The binder covered a patch of the bacterial type IV secretion protein Rhs where helices and their adjoining loops offered a mixture of hydrophobic, polar and charged residues. It was a helical minibinder of 93 residues, and a script chose its mutations, each set being made on the current lead, the best design up to that point. All structures here were predicted, and every verdict on binding was computed from them rather than measured.

Target sequence: MKGGGNLSKPTISDPKLQNIVNDLYKGVANPNRIGTGTTADAIRNELLTGQSTSGRFHITKGQEYSRALEKWLNKIPNASYQDRLAAQSLLDDLKNALGVK

Starting binder: DLDRAFARFSKRARRVIAKSKSPDEKIEAGVRLLRKSKLPELFAPSLYSIVTRPGNGLSSSDKRRLKRRIRRVLIEKGASEDQIENFEELTAQ

Folding the sequences together gives this model.
């Protein structure tokens, strides 16, 4: 799954990666949230419009979770191919949303 | 804290642009705000969006001029080619 917008929530095996993914997709599962529901898409909307999502900005969270994904990718060389692909895809999506290439 | 810096810039931009009386004044005020900022690469897309909101009366020509002016500020402030491209992508809608 790819695109310049919302990535579908991946299925994850590793418990630590699952926690990271759950946090990045909290808005998708919460019917009271406005917008796309993912952290990366909240950041895109915030940077474009200047308006917060659900009362706060998510730029700092995006930076912190990008670092968390980088650390996970570096520490887990034997993780499943599917988990590594998911982590890299989410990292790339967060970097794109933040304007970092 | 990037969230706080962004919120502060956005609030100031909305206030300054609302006080500006014409499209030309809004463009000049917006460019000035961005040039004075410490994080123009982060702030440029929202500045563009705030200035170009439908109620502000900018023509298509005004919007193109604003985008060119913002691009110049980013170059002056040392933005990379990738950062400038990101601005263009976010504002292309």
């Amino acid at each position: 799954m790819k695109g310049g917008g919302n990535l579908s929530k991946p299925t994850i095996s590793d418990p630590k990666l699952q926690n990271i993914v759950n946090d990045l997709y909290k808005g998708v599962a919460n019917p009271n949230r406005i917008g796309t529901g993912t952290t990366a898409d909240a950041i895109r909307n915030e940077l474009l419009t200047g308006q917060s999502t659900s009362g706060r900005f998510h730029i700092t969270k995006g930076q912190e979770y990008s670092r968390a994904l980088e650390k996970w990718l570096n520490k887990i060389p034997n993780a499943s191919y599917q988990d590594r692909l998911a982590a890299q895809s989410l990292l790339d999506d967060l970097k794109n949303a933040l304007g970092v290439k | 804290d990037l969230d706080r810096a962004f919120a502060r810039f956005s609030k100031r931009a909305r206030r300054v642009i609302a006080k500006s009386k014409s499209p030309d004044e809004k463009i000049e005020a917006g460019v000035r705000l961005l040039r004075k900022s410490k994080l123009p690469e982060l702030f440029a897309p929202s500045l563009y969006s705030i200035v170009t909101r439908p109620g502000n009366g900018l023509s298509s020509s005004d919007k193109r001029r604003l985008k060119r002016r913002i691009r110049r500020v980013l170059i002056e402030k040392g933005a990379s080619e990738d950062q400038i491209e990101n601005f263009e992508e976010l504002t292309a809608q």

The starting binder served as the first lead, although it could not be placed on the target with confidence.

## Design 1: Phe6 and Pro45

With Phe6 to Leu in helix 1 and Pro45 to Val in helix 3, the design was predicted to come out behind the current lead. Neither binder had a reliable position on the target, so contacts could not explain the difference. Both mutations were dropped.

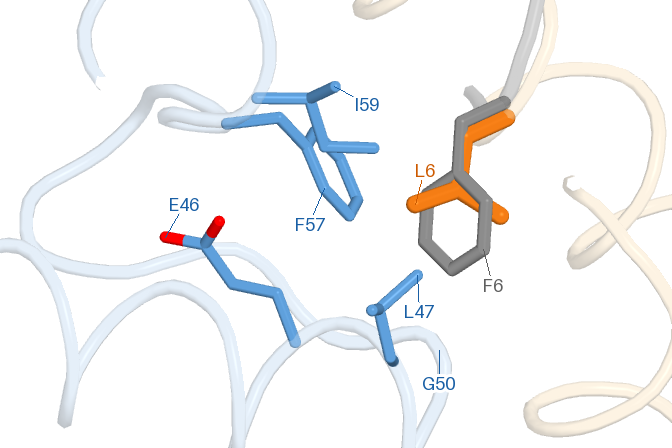
Phe6 to Leu, with the old side chain gray, the new one orange, and target Glu46, Leu47, Gly50, Phe57 and Ile59 blue. Here and below, any dashes link polar atoms that lie close in one sampled model; the text counts only contacts that most of the models share.

## Design 2: Ala7 and Pro45

After Ala7 to Arg in helix 1 and Pro45 to Ala, the binder was expected to hold the target about as tightly as the current lead did. Its placement remained uncertain, and the starting sequence stayed.

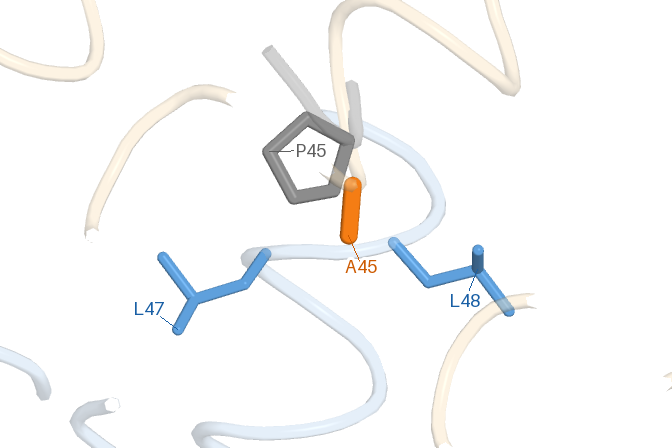
Pro45 to Ala beside target Leu47 and Leu48.

## Design 3: Ser10 and Glu89

Ser10 to Ala in helix 1 and Glu89 to Arg in helix 5 brought a predicted gain in complex formation. The binder now had a defined position, with Ala10 against target Gly50 and Arg89 hydrogen-bonded to the backbone of target Asn96, though also near the like charge of target Arg44.

Alanine favors helices and can sit close to a glycine, while arginine offers hydrogen-bond donors on a long arm. Either could have helped, and both were carried forward in the new lead.

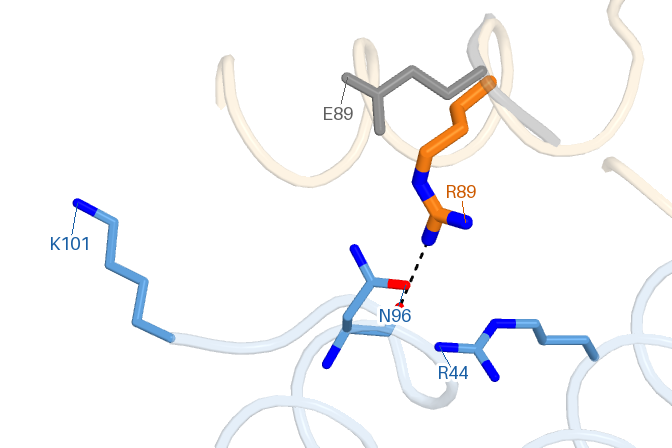
Glu89 to Arg with target Arg44, Asn96 and Lys101.

## Design 4: Asp3 and Leu42

Asp3 to Gly in helix 1 and Leu42 to Tyr in helix 3 put the design far behind the current lead in predicted binding. Asp3 had rested against target Phe57 and Thr60, hydrogen-bonding to the Ile59 and Thr60 backbone and the Thr60 side chain. Leu42 had met target Leu47. The variant had no dependable placement, perhaps because glycine removed an anchoring carboxylate or tyrosine needed too much room.

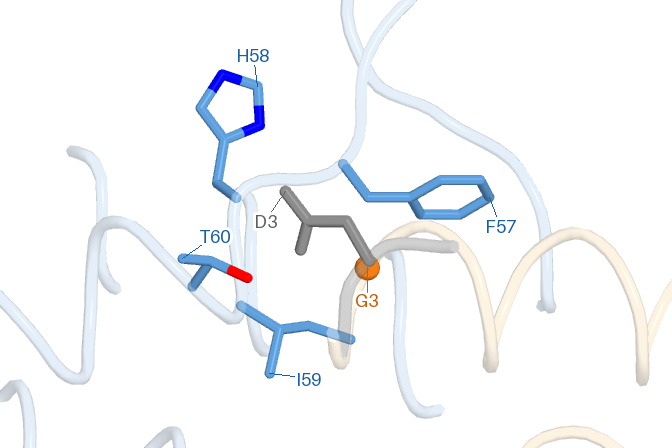
Asp3 to Gly, overlaid on the earlier pose, with target Phe57, His58, Ile59 and Thr60.

## Design 5: Arg14 and Asn86

After Arg14 to Lys in helix 1 and Asn86 to His in helix 5, the binder was predicted to hold on far more tightly than the current lead. Arg14 had hydrogen-bonded to the backbone of target Gly50, whereas Lys14 only grazed Gly50 and Gln51. Asn86 had simply leaned on target Gly99, but His86 hydrogen-bonded to the backbone of target Ala97 and Gly99 and lay against Leu98 and Gly99.

Nearby, binder Leu90 gained contact with target Arg44 and Leu47, and binder Arg89 no longer sat close to Arg44. Histidine's ring, which can both pack and hydrogen-bond, seemed the likelier contributor, but the mutations were not separated. This design became the current lead.

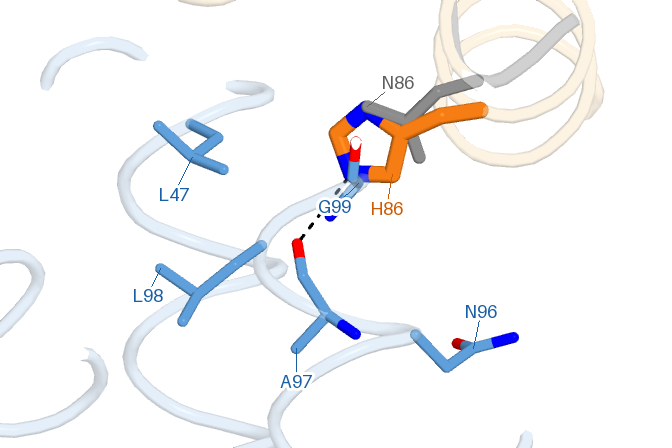
Asn86 to His among target Leu47, Asn96, Ala97, Leu98 and Gly99.

## Design 6: Asp82 and His86

The computed consequence of Asp82 to Gln and His86 to Asp, both in helix 5, was a large loss in binding. Asp82 had touched the oppositely charged target Lys101, and His86 had held target Ala97 through Gly99. No trustworthy arrangement remained. Glutamine lacks the complementary charge and aspartate lacks histidine's ring and donor, so either could have mattered.

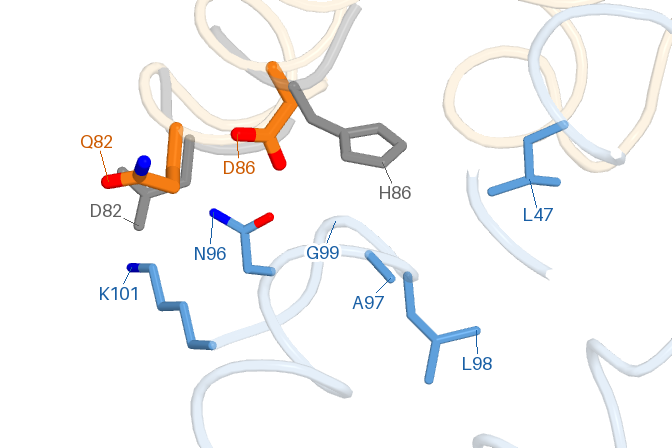
His86 to Asp and Asp82 to Gln, overlaid on the earlier pose, near target Ala97, Leu98, Gly99 and Lys101.

## Design 7: Asp3 and His86

With Asp3 to Met and His86 to Asn, the design was expected to fall far behind the current lead. It could no longer be placed reliably. Asn86 had allowed a defined complex in design 3, which suggested that methionine's inability to replace the carboxylate's bonds to target Ile59 and Thr60 played a part.

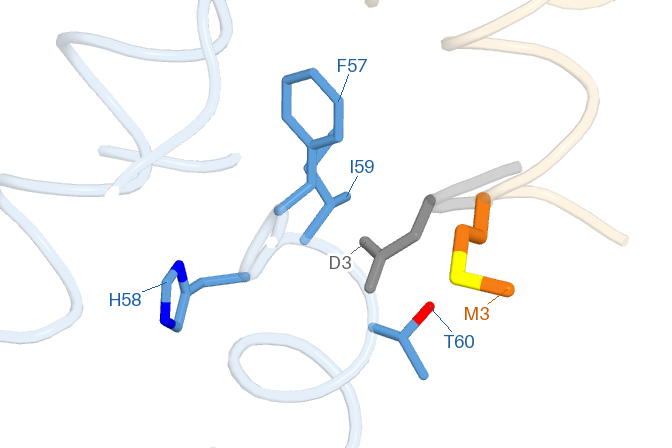
Asp3 to Met, overlaid on the earlier pose, beside target Phe57 through Thr60.

## Design 8: Leu2 and Ala7

After Leu2 to Phe and Ala7 to Pro in helix 1, the modelled grip was far looser than the current lead's. Position 2 still met target Ile59 and Gln63, and position 7 still met target Phe57, but binder Asp3 lost its backbone hydrogen bond to target Thr60. Proline has no amide hydrogen and may have distorted the start of the helix.

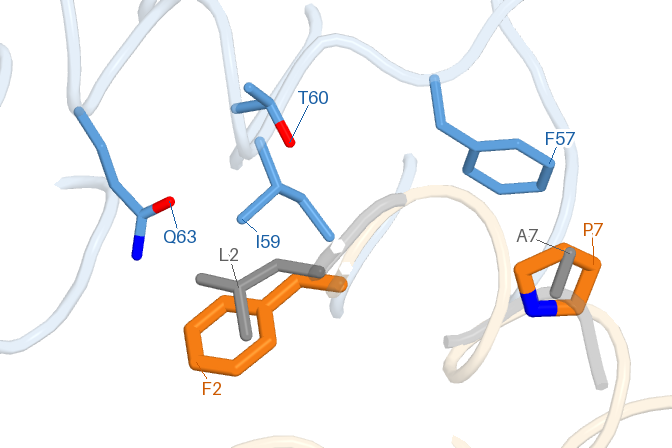
Leu2 to Phe and Ala7 to Pro with target Phe57, Ile59, Thr60 and Gln63.

## Design 9: Ala10 and Leu90

Ala10 to Leu and Leu90 to Asn meant a predicted loss in complex formation. Leu10 reached target Gly50 and Phe57, where alanine had only brushed Gly50. In helix 5, however, Asn90 gave up leucine's contacts with target Arg44 and Leu47 and merely skimmed Leu48. Binder Ser49 lost its bond to the target Leu48 backbone, and His86 let go of target Ala97 and Leu98. Lost hydrophobic support may have outweighed the added contact.

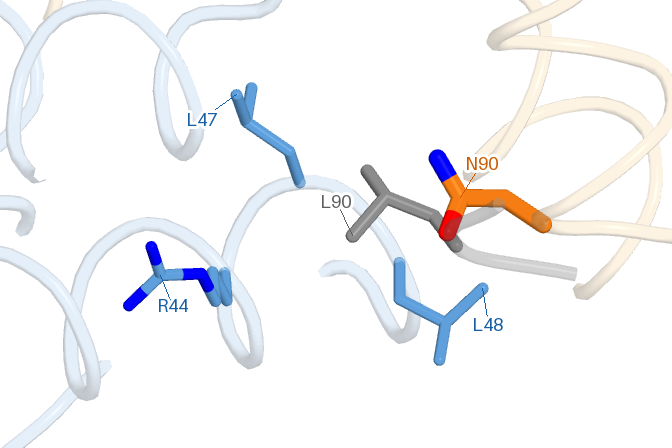
Leu90 to Asn beside target Arg44, Leu47 and Leu48.

## Design 10: Ser46 and Thr91

With Ser46 to Met in helix 3 and Thr91 to Phe in helix 5, the design was predicted to trail the current lead by a wide margin. Position 46 kept its backbone-to-backbone hydrogen bond with target Leu47, and Phe91 pressed on target Leu48, which threonine had hardly reached. Yet His86 lost target Ala97 and Leu98, and Arg89 lost its bond to target Asn96. The added bulk may have nudged helix 5 away.

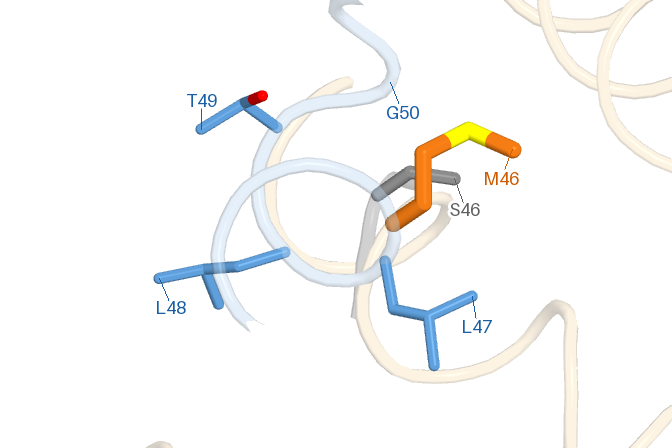
Ser46 to Met with target Leu47, Leu48, Thr49 and Gly50.

## Design 11: Leu42 and Gln93

After Leu42 to Phe and Gln93 to Ala, the binder was expected to hold on more loosely than the current lead. Leu42 had nestled against target Leu47 and Ile59, while Phe42 made only glancing contact with Leu47 and Leu98. Position 93, at the binder's tail, had no lasting target contact in either form, so a poorly fitting ring was the likelier cause.

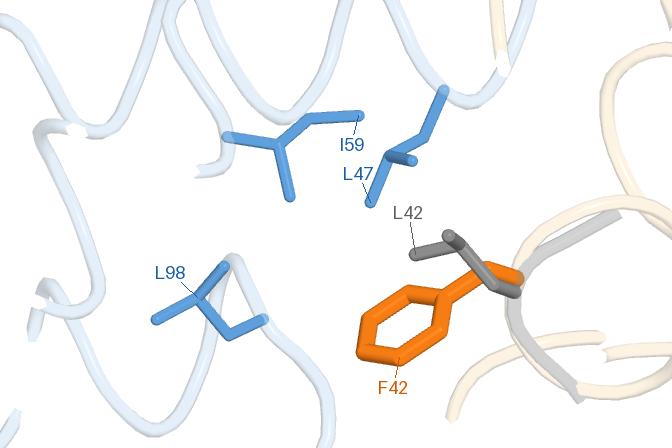
Leu42 to Phe among target Leu47, Ile59 and Leu98.

## Design 12: Leu2 and Ser46

Leu2 to Tyr and Ser46 to Lys produced a large computed loss in binding. Leu2 had lain against target Ile59 and Gln63, and Ser46 had bonded to target Leu47 through the backbone, but the variant had no credible placement. Larger side chains may have obstructed either approach.

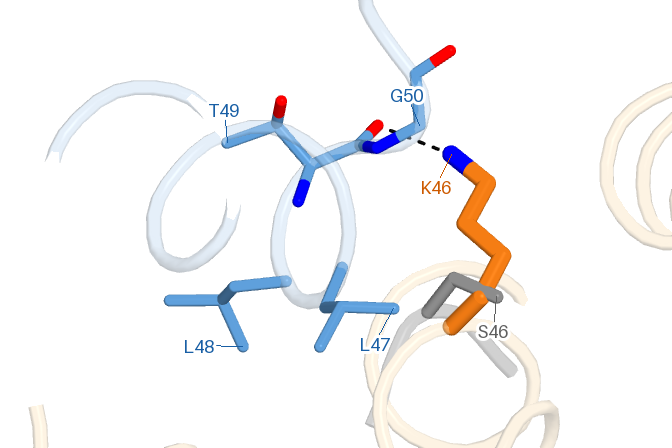
Ser46 to Lys beside target Leu47 through Gly50.

## Design 13: Phe6 and His86

With Phe6 to Leu and His86 to Leu, the design came out far behind the current lead in the prediction. Phe6 had spanned target Glu46, Leu47, Gly50, Phe57 and Ile59, and His86 had held target Ala97 through Gly99. Neither leucine kept a consistent contact. The binder shifted, and its Asp1 and Asp3 lost contacts with target Thr60. Hydrophobicity alone apparently could not replace the two rings.

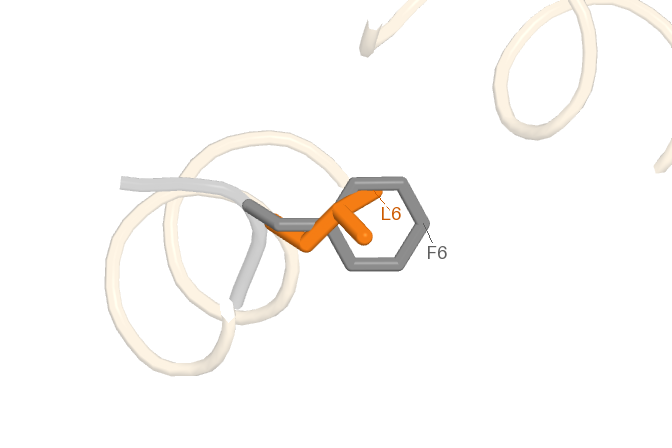
Phe6 to Leu, with the old binder overlaid on the new pose and no target residue close enough to draw.

## Design 14: Phe6 and Ser46

After Phe6 to Arg and Ser46 to Gln, the predicted hold was far weaker than the current lead's. No well-defined complex emerged. Arginine would have put a charge where Phe6 met target Leu47, Phe57 and Ile59, and glutamine may have crowded the backbone contact between Ser46 and target Leu47.

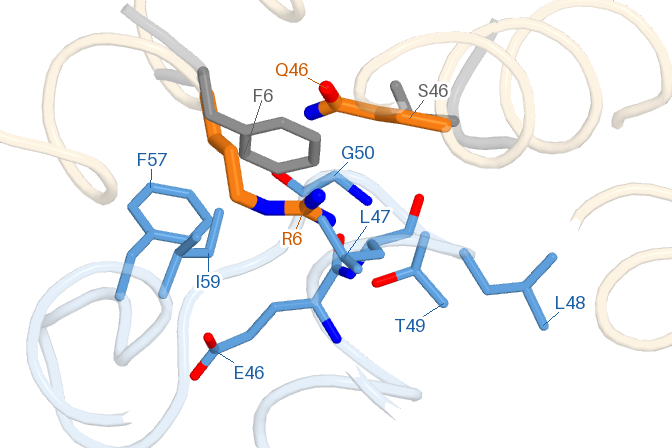
Phe6 to Arg and Ser46 to Gln, overlaid on the earlier pose, with target Glu46 through Gly50, Phe57 and Ile59.

## Design 15: Pro45 and Gln93

For Pro45 to Thr and Gln93 to Asp, the modelled effect on binding was a loss. Thr45 sat more fully against target Leu47 and Leu48 than proline had, and position 93 still found no steady partner. However, binder Leu42 lost target Leu47, and Asp1 and the Asp3 backbone lost hydrogen bonds to target Thr60. The local gain seemed to come with poorer seating overall.

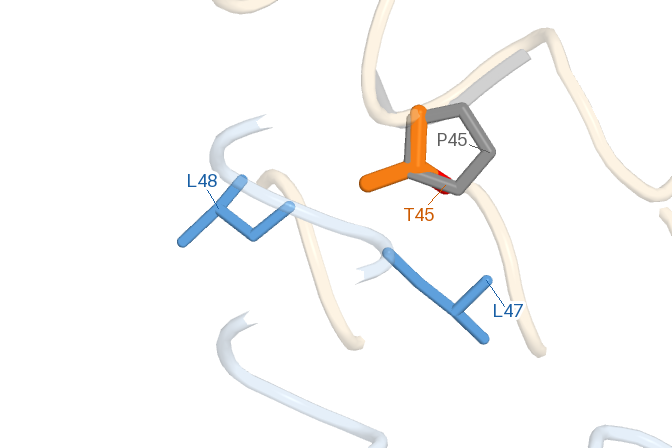
Pro45 to Thr next to target Leu47 and Leu48.

## Design 16: Leu2 and Phe6

With Leu2 to Asp and Phe6 to Trp, the design was predicted to land far behind the current lead. Asp2 traded packing against target Ile59 and Gln63 for a hydrogen bond to Gln63, while Trp6 kept phenylalanine's partners. Binder Asp3 gained contact with target Ile59, but its backbone and Asp1 both lost bonds to target Thr60. Lost hydrophobic cover or the larger ring could have been responsible.

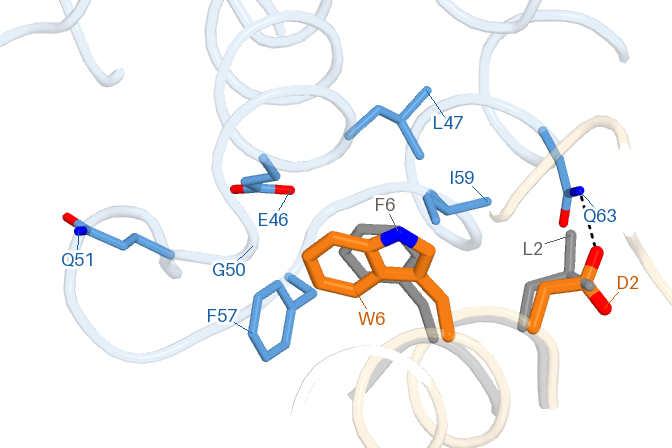
Phe6 to Trp and Leu2 to Asp with target Glu46, Leu47, Gly50, Phe57, Ile59 and Gln63.

## Design 17: Asp3 and Ser46

After Asp3 to Ile and Ser46 to Val, the binder was expected to hold on far more loosely than the current lead. Val46 preserved the backbone bond to target Leu47, but Ile3 retained only the contact with target Phe57. Binder Asp1 lost target Thr60, and Leu2 and Phe6 lost target Ile59, although Arg89 gained a bond to target Asn96. This suggested that Asp3 helped position its neighbors.

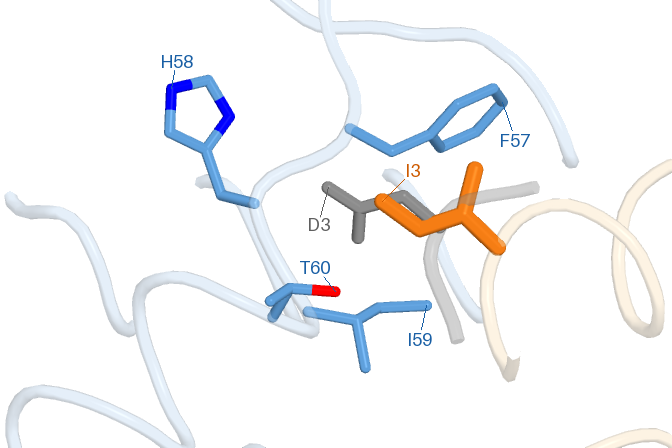
Asp3 to Ile beside target Phe57, His58, Ile59 and Thr60.

## Design 18: Asp1 and Ala10

Asp1 to Tyr, at the binder's N-terminus, and Ala10 to Leu gave a predicted loss in complex formation. Tyr1 only brushed target Thr60, to which aspartate had hydrogen-bonded. Leu10 again reached target Gly50 and Phe57, and the binder's Leu2 backbone gained a bond to Thr60. These additions may not have repaid the lost bond, though Leu10 could itself have been a burden.

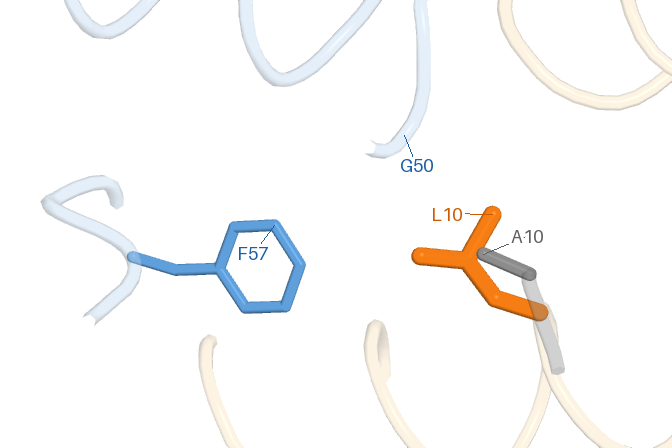
Ala10 to Leu with target Gly50 and Phe57.

## Design 19: Pro45 and Ser49

With Pro45 to Val and Ser49 to Met in helix 3, the design was computed to fall far behind the current lead. Val45 made fuller contact with target Leu47 and Leu48, but binder Leu42 lost Leu47, as it had alongside Thr45. Met49 lay against target Leu48 without serine's hydrogen bond to its backbone. Extra packing appeared a poor exchange for those interactions.

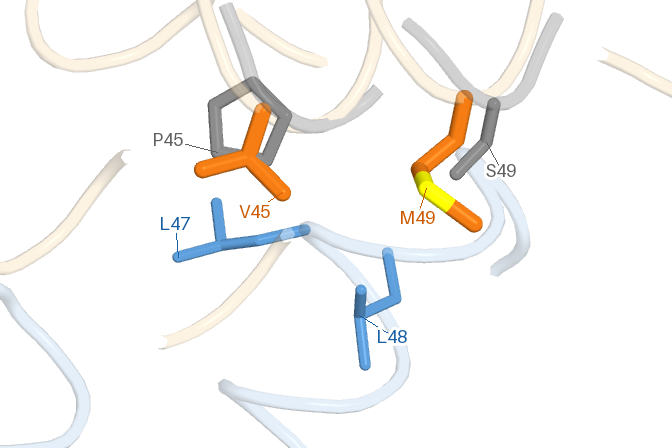
Pro45 to Val and Ser49 to Met beside target Leu47 and Leu48.

## What the predictions favored

Design 5 was the best overall, with a confidently modelled interface and far better predicted binding than the start. It carried Ser10 to Ala, Arg14 to Lys, Asn86 to His and Glu89 to Arg.

Final binder: DLDRAFARFAKRAKRVIAKSKSPDEKIEAGVRLLRKSKLPELFAPSLYSIVTRPGNGLSSSDKRRLKRRIRRVLIEKGASEDQIEHFERLTAQ

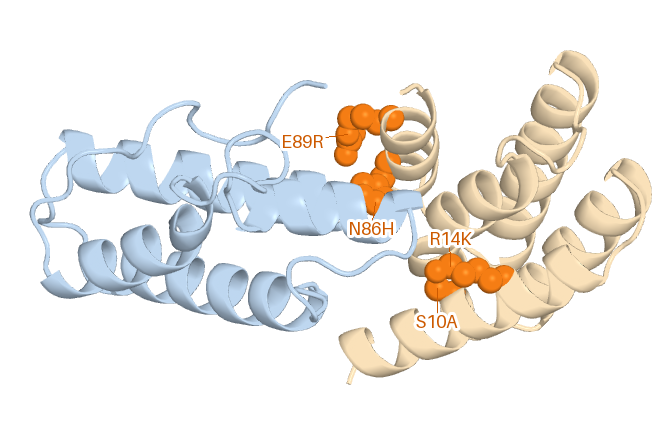
The whole final complex, with the target pale blue, the binder pale orange, and side chains that differ from the start as orange spheres.

Because mutations came in pairs, the preferences of single positions remained inferences. The predictions favored a hydrophobic center, with binder Phe6 across target Leu47, Phe57 and Ile59, supported by leucines at positions 2, 42 and 90 and small alanines at 7 and 10. Around it they favored hydrogen bonds, mostly to the target's backbone. Binder Asp1 and Asp3 held the region of target Thr60, Ser46 and Ser49 met target Leu47 and Leu48, and His86 and Arg89 engaged target Asn96 through Gly99, with the acidic Asp82 beside target Lys101.

The predictions disfavored designs that replaced Asp3, Phe6 or His86, enlarged position 42 or 46, put proline at 7, or made position 2 or 90 polar. Added packing at 10, 45 or 91 never came with a predicted gain, so the favored binder kept compact side chains there and its existing hydrogen bonds intact.